# Mutations at the interface of an antibody Fv with an Ensifer cold-shock domain

A loop arginine was the most distinctive residue of the binding site, and both antibody chains converged on it in the starting model. The target was a protein from Ensifer containing a cold-shock domain (CSD), and the sequence shown may be just one domain of it. All structures were predicted and all effects were derived by comparing modelled interfaces, so nothing here was measured.

Target sequence: MITGTIMRFDFNRGYGFVQPEDGSRAVYVDARALYRSGIKSIFPGQTFRFEIWKDEKGRIAARNLRL

Starting Fv: VH: EVQLLESGPGLVKPSQTLSLTCTVSGGSVSSIDYFWSWIRQHPGKGLEWIGYIYFTGLTNYNPSLKSRVAMSVDTSKNQFSLTLSSVTAADTAVYYCARDNLFIYAFDIWGQGTLVTVSS VL: DIQMTQSPSSLSASVGDRVTIACRASQSISIYVNWYQQKPGKAPKLLIYAANNLESGVPSRFSGSGSGTDFTLTISSVRPEDFATYFCQQTNQYPDTFGQGTKVDIK

Predicted starting complex, target first:
């Protein structure tokens, strides 16, 4: 689990990016990952704990997000 | 088609501040998908990443330069800018602005570059 | 910082030759290597990202391989427009760092 902060999330497109606390590369997060994690609302600067994984399209993405 | 174009003075005296602006056309600087980066290339040498800015103002600078570097973004003009203070001859280089694609971790669009010479 | 070392620094090739350029990282960087082509007086152009993914519009004679510390750019049959300088870049961690370049000249 890594800690990171929402940079921006575009609700119309259904995705955004998380800035990891350790200063590593920004991580893609989509509405599906949020839904599956039980997260119903988000805002810029909100902090999450999450896992990084390679999704079915080969993207480096967040999953299993926790407040 | 998205294009990036650097502008600014080509000659700067030692100890002065180098200032460059990158104008984005055919796309928006306010995109969540991209970091906006500056990279320089010294004469006859390799490339050096200077840093990036996000449209929100979030920055990250190369530790080798961070004490002298500042970046800004002007969303109304669709531009982002670099200042480098206290320049010396070692700062003579071609300066590129580039779009860092957050999906692929690569610079997928570069400006044409502008030569900045630091000379007395 | 992660150092990227390219070899060779320069090479000469005839049209039709197979060209191979190596890039070695000072520590493991997984697959986070990009390759760029730069012609004289021009900006670099992205060829390959994430070790082996071809950027849109790049000819299929270009390919990339490797993981960990050792990476390769290959041109299967070099063409006149391929005579340029090639750079690798790691994007595993900041600051991004580049290899010193490999100049490919006509023989």
């Amino acid at each position: 689990m890594i800690t990171g902060t929402i940079m921006r999330f575009d609700f119309n497109r259904g995705y955004g990016f998380v800035q990891p606390e350790d200063g590593s590369r920004a991580v893609y997060v989509d509405a599906r990952a949020l839904y599956r994690s039980g997260i119903k609302s988000i805002f810029p600067g909100q902090t999450f704990r999450f896992e990084i994984w390679k999704d079915e399209k080969g993207r480096i993405a967040a999953r299993n997000l926790r407040l | 088609e998205v294009q990036l174009l650097e502008s600014g003075p080509g000659l700067v005296k030692p100890s002065q501040t180098l200032s460059l602006t990158c104008t984005v056309s055919g796309g928006s600087v306010s995109s969540i998908d991209y970091f906006w980066s500056w990279i320089r290339q010294h004469p006859g040498k390799g490339l050096e990443w200077i840093g990036y800015i996000y449209f929100t103002g979030l920055t990250n600078y190369n530790p080798s330069l961070k004490s002298r570097v500042a970046m800004s973004v002007d969303t109304s003009k669709n531009q982002f800018s670099l200042t480098l203070s206290s320049v010396t001859a070692a700062d003579t280089a071609v300066y590129y602005c580039a779009r860092d694609n957050l999906f692929i971790y690569a610079f997928d669009i570069w400006g044409q570059g502008t030569l900045v010479t630091v000379s007395s | 910082d992660i150092q990227m070392t390219q070899s060779p620094s320069s090479l000469s090739a005839s049209v039709g030759d197979r060209v191979t350029i190596a890039c070695r990282a000072s520590q493991s960087i997984s697959i986070y290597v990009n390759w760029y082509q730069q012609k004289p007086g021009k900006a670099p152009k992205l060829l390959i990202y994430a070790a082996n993914n071809l950027e849109s519009g790049v000819p299929s004679r270009f390919s990339g391989s490797g993981s960990g510390t050792d990476f390769t750019l290959t041109i299967s049959s070099v063409r006149p427009e391929d005579f340029a300088t090639y750079f690798c870049q790691q994007t595993n961690q900041y600051p991004d760092t580049f290899g010193q370049g490999t100049k490919v000249d006509i023989k």

Residues were numbered sequentially along each chain. Binder residues are labelled VH or VL, and all others belong to the target. A script chose each mutation, and each variant was built on and compared with the current lead, the best design up to that point.

## CDR-H2 beside target M7 and Q19

Predicted binding after VH L58K was better than that of the starting design. The leucine had only grazed Q19, and the lysine lay in similarly light contact with M7 and Q19. Elsewhere, VH Y54 replaced VH T56 against R8, while VH F103 gained packing on R59 and a backbone hydrogen bond with I60. A long side chain with a polar tip may have suited this edge, although its own contacts were too slight to explain the gain. The variant became the current lead.

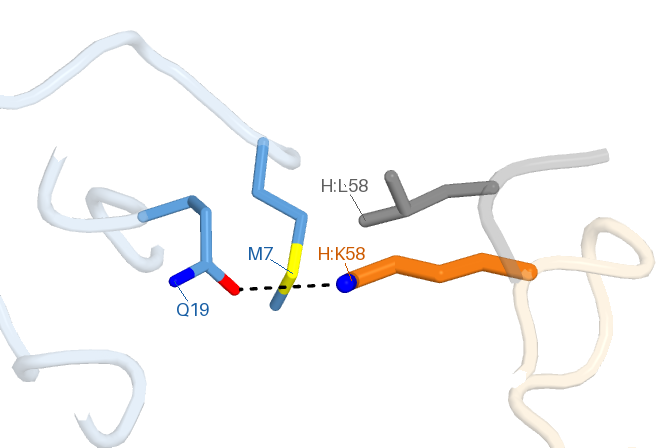
VH L58K near target M7 and Q19, with the old side chain in gray, the new one in orange and target residues in blue. Only one of the repeated predictions is pictured each time, with dashes for its possible hydrogen bonds; some don't hold up in repeat predictions, and the text doesn't count them.

Carrying VH K58R, the modelled complex appeared about as stable as the current lead. Arginine packed on Q19 and hydrogen-bonded to it, where lysine had made only glancing contact. The closer approach brought no clear advantage, suggesting that either long, basic side chain could serve. Lysine was retained.

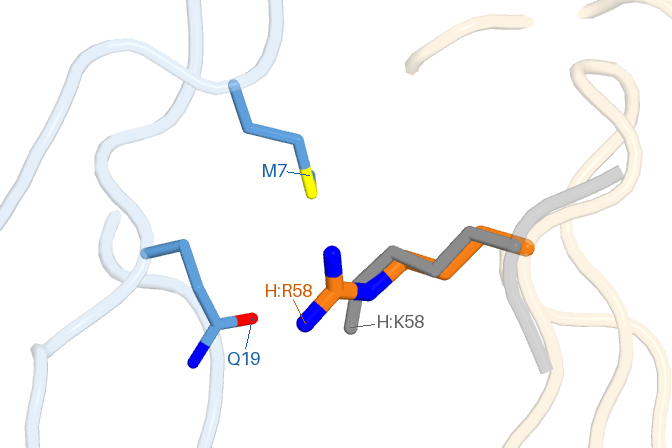
VH K58R with target M7 and Q19.

## Contacts along the target strands

Introducing VL Y49R was predicted to weaken binding greatly. This framework tyrosine had lightly touched K57 and G58, whereas arginine made no stable contact, and VH Y54 lost its packing on R8. So small a contact hardly accounted for the effect. One possibility was that an added positive charge was unwelcome near the basic target stretch containing K54, K57 and R59.

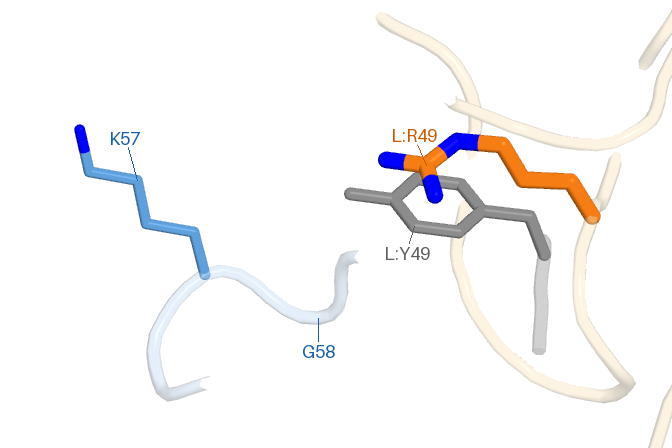
VL Y49R with target K57 and G58.

VH I32N gave far worse computed binding than the current lead. In CDR-H1, the isoleucine had packed against R8, Y15 and F17. Asparagine formed a hydrogen bond to R8 but gave up that packing. The two target rings and the aliphatic stem of R8 offered a largely nonpolar surface, which a branched hydrocarbon probably covered better than an amide could.

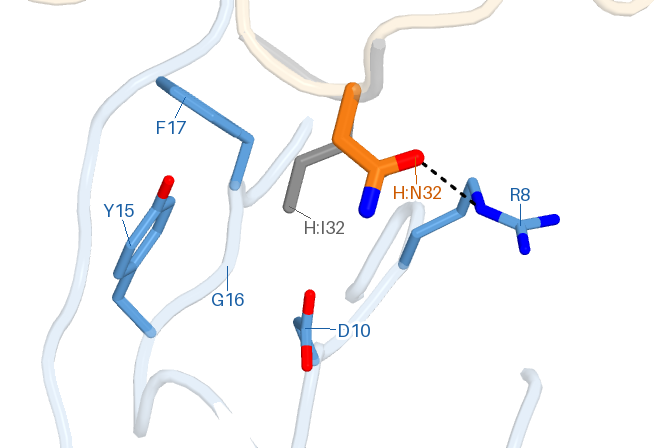
VH I32N with target R8, D10, Y15, G16 and F17.

With VL Y32L, predicted binding deteriorated sharply. The CDR-L1 tyrosine had rested on I60, but leucine kept no consistent contact with the target. The backbone hydrogen bond from VL A50 to K54 also disappeared, as did the packing of VH Y54 on R8. Hydrophobicity alone seemed insufficient here, perhaps because leucine lacked the reach and flat face of a ring.

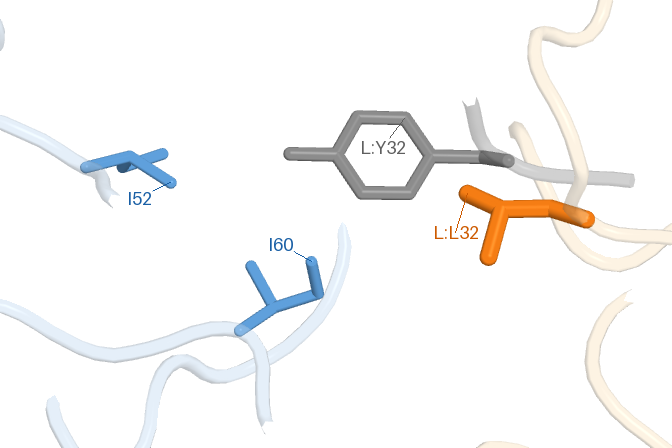
VL Y32L with target I52 and I60.

Modelled binding after VH F103D was far worse than that of the current lead. This CDR-H3 phenylalanine had packed among Y15, F17, Y28 and R59, with its backbone hydrogen-bonded to that of I60. The variant could not be placed reliably on the target, so no new contacts could be assigned. A small, charged side chain was presumably a poor match for this aromatic cluster, even with R59 nearby.

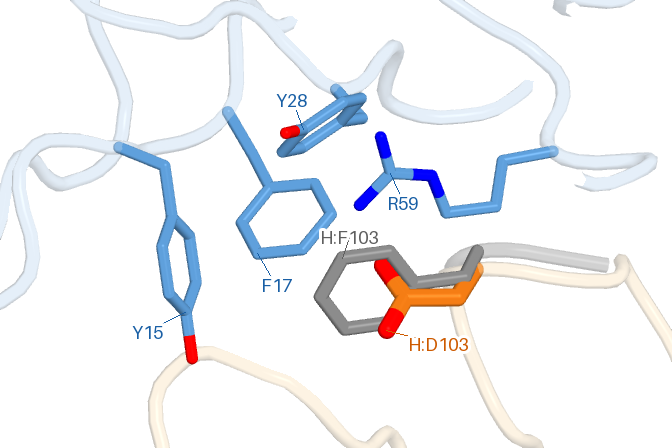
VH F103D, laid onto the pose of the earlier design, with target Y15, F17, Y28 and R59.

## The target R25 loop and the K54 edge

Carrying VL Y94N, the predicted complex appeared much less stable than the current lead. The CDR-L3 tyrosine had both packed on R25 and hydrogen-bonded to it. Asparagine merely brushed G23, and the contact between VH Y54 and R8 was again lost. Although an amide can form hydrogen bonds, it was probably too short to reach R25 and offered no ring for the arginine to lie against.

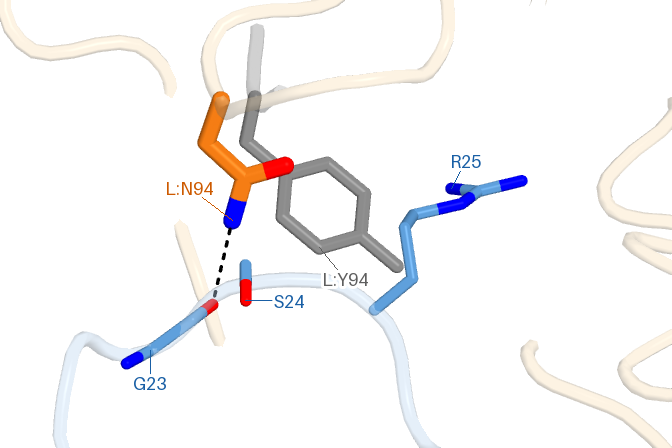
VL Y94N with target G23, S24 and R25.

Introducing VL N53G was predicted to leave binding about the same. The CDR-L2 asparagine had packed on K54 and hydrogen-bonded to it, and glycine did neither. VL I31 also lost its packing on K54, and VH Y54 its packing on R8. These contacts therefore seemed dispensable, and the loss of the R8 contact was unlikely to explain the earlier declines by itself. The current lead kept its asparagine.

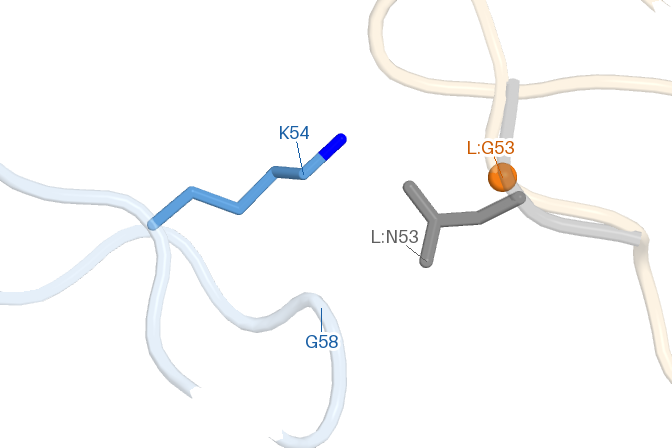
VL N53G with target K54 and G58.

VH Y105G gave worse computed binding than the current lead. In CDR-H3, the tyrosine had packed on both R25 and I60 and hydrogen-bonded to the backbone of A26. Glycine retained only a faint contact with R25. The surroundings of that arginine changed as well: it gained packing from VL Y32 and a hydrogen bond from VL T91, but lost its salt bridge with VL D96. The new contacts apparently made up for only part of what was lost.

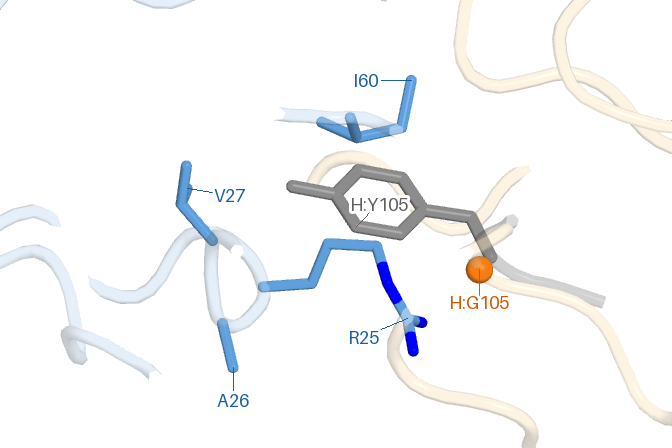
VH Y105G with target R25, A26, V27 and I60.

## VH positions facing target M7 and R25

With VH Y54L, predicted binding fell far below that of the current lead. The CDR-H2 tyrosine had lain against M7 and R8, and the leucine variant yielded no trustworthy binding orientation. A broad ring can cover a methionine and the stem of an arginine together, which leucine may have been too small to do.

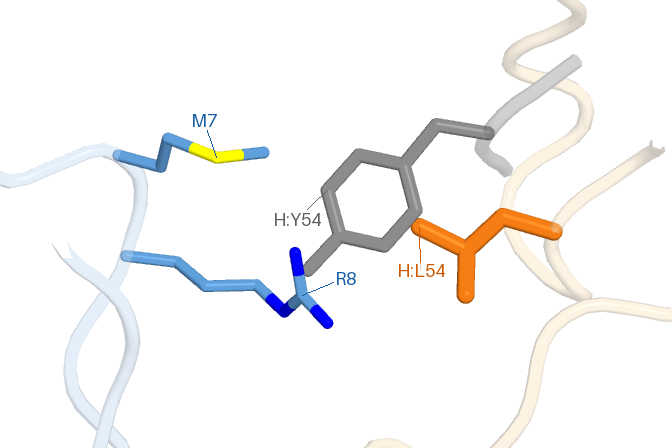
VH Y54L with target M7 and R8.

Modelled binding after VH F35W was worse than that of the current lead. The CDR-H1 phenylalanine had packed on M7, whereas tryptophan packed on R25 and A26 instead. Aromatic character was preserved, so the cost may have come from leaving M7 or from crowding the R25 loop with the larger indole.

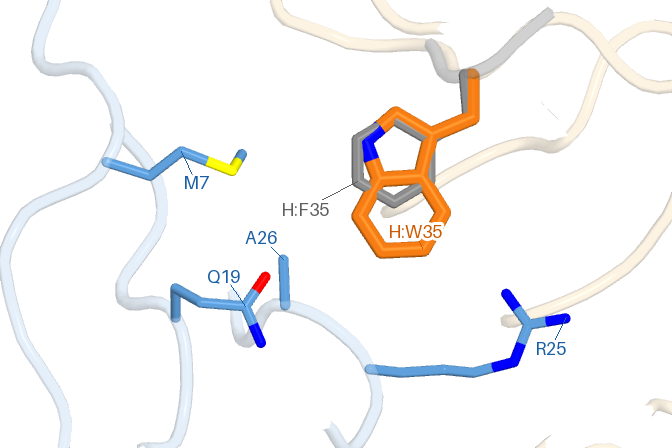
VH F35W with target M7, Q19, R25 and A26.

Carrying VH D100Q, the modelled complex appeared much less stable than the current lead. The CDR-H3 aspartate had formed a salt bridge with R25, while glutamine made no lasting target contact. VH Y105 gained packing on A26, but this evidently did not compensate. The result suggested that R25 needed a negative charge at this position, for which a longer, neutral amide was no substitute.

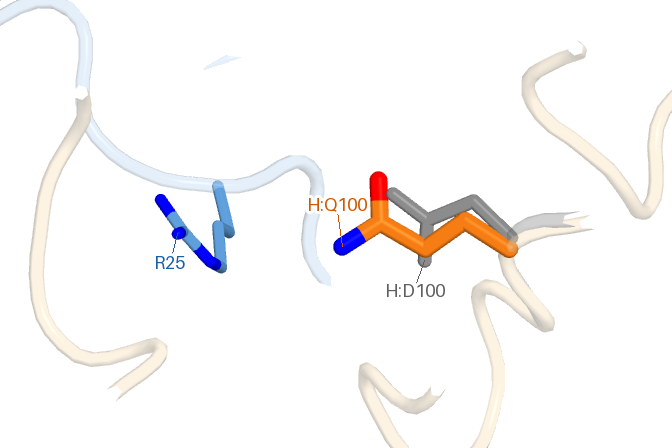
VH D100Q with target R25.

## Positions facing target I60 and R8

Introducing VL Y32N was predicted to weaken binding greatly. Like leucine before it, asparagine failed to maintain the tyrosine's contact with I60, and the backbone hydrogen bond from VL A50 to K54 was lost. VH F103 also lost its packing on R59 and its backbone hydrogen bond with I60. With both a nonpolar and a polar replacement faring poorly, the missing ring was the likeliest common cause.

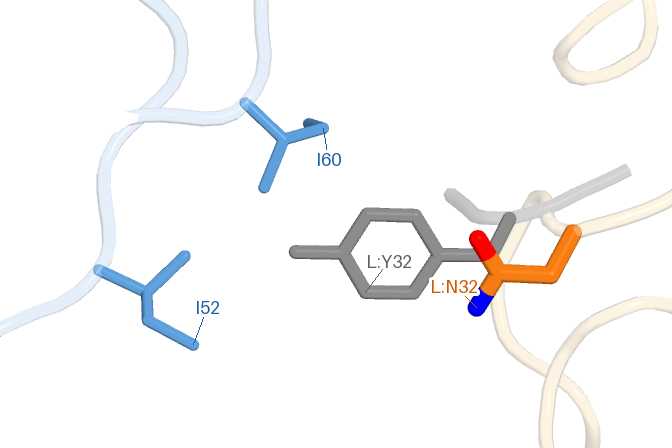
VL Y32N with target I52 and I60.

VL Y32F gave better computed binding than the current lead. Phenylalanine packed on I60 as tyrosine had, and VL A50 gained packing on K54. Together with the leucine and asparagine variants, this suggested that the ring supplied the useful contact. Removing the hydroxyl may have made it a better match for the nonpolar isoleucine. This variant, which also carried VH L58K, became the current lead.

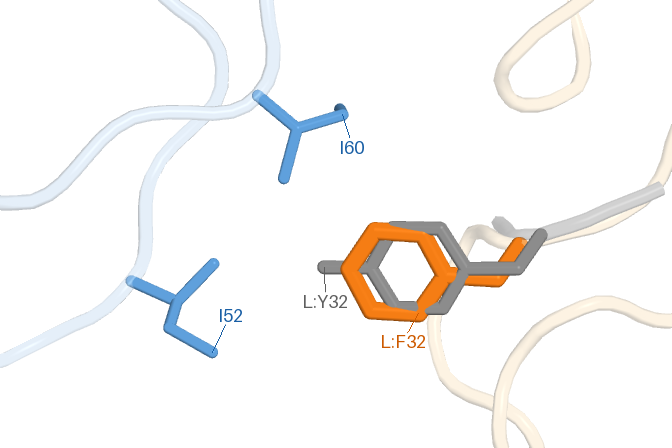
VL Y32F with target I52 and I60.

When VH Y54L was tested on this new lead, predicted binding again deteriorated sharply. This time the leucine could be placed, but it only skimmed M7 and R8, where tyrosine had packed on both. VH F103 lost its packing on F17, and VL A50 its packing on K54. The similar outcome in both backgrounds supported the inference that the larger ring helped to seat the Fv.

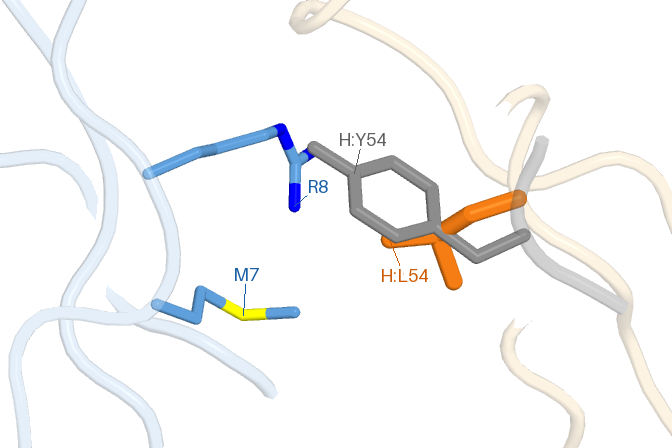
VH Y54L, made on the lead containing VL F32, with target M7 and R8.

## The final complex

The best design overall was VH L58K + VL Y32F. Its predicted binding was far better than that of the starting Fv, and its interface was modelled with confidence. In this model, VH K58 packed on M7 and hydrogen-bonded to Q19, a closer engagement than when it was first introduced.

Final Fv: VH: EVQLLESGPGLVKPSQTLSLTCTVSGGSVSSIDYFWSWIRQHPGKGLEWIGYIYFTGKTNYNPSLKSRVAMSVDTSKNQFSLTLSSVTAADTAVYYCARDNLFIYAFDIWGQGTLVTVSS VL: DIQMTQSPSSLSASVGDRVTIACRASQSISIFVNWYQQKPGKAPKLLIYAANNLESGVPSRFSGSGSGTDFTLTISSVRPEDFATYFCQQTNQYPDTFGQGTKVDIK

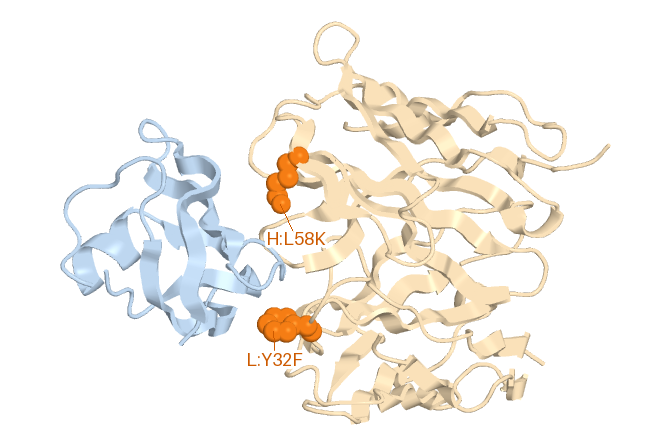
The final complex, with the target in pale blue, the binder in pale orange and the mutated side chains, VH K58 and VL F32, as orange spheres.

## What the target wants from a binder

Around target R25, the predictions favored negative charge flanked by aromatic rings. VH D100 supplied a salt bridge, and VH Y105 and VL Y94 packed against the arginine. VL D96 also paired with R25, although it was never mutated.

On the strands, the predictions favored well-fitted hydrophobic side chains: VH F103 in the cluster of Y15, F17 and Y28, VH I32 against R8, Y15 and F17, and VH Y54 and VH F35 on M7. Opposite I60, VL position 32 called for a ring, with phenylalanine preferred to tyrosine. At the edges, lysine at VH position 58 was favored over leucine and arginine did about as well, while the side chain of VL N53 appeared dispensable.

The changes to avoid, according to the models, were replacing interface rings with smaller side chains, making VH I32 polar, neutralizing VH D100, enlarging VH F35 to tryptophan and putting arginine in place of VL Y49.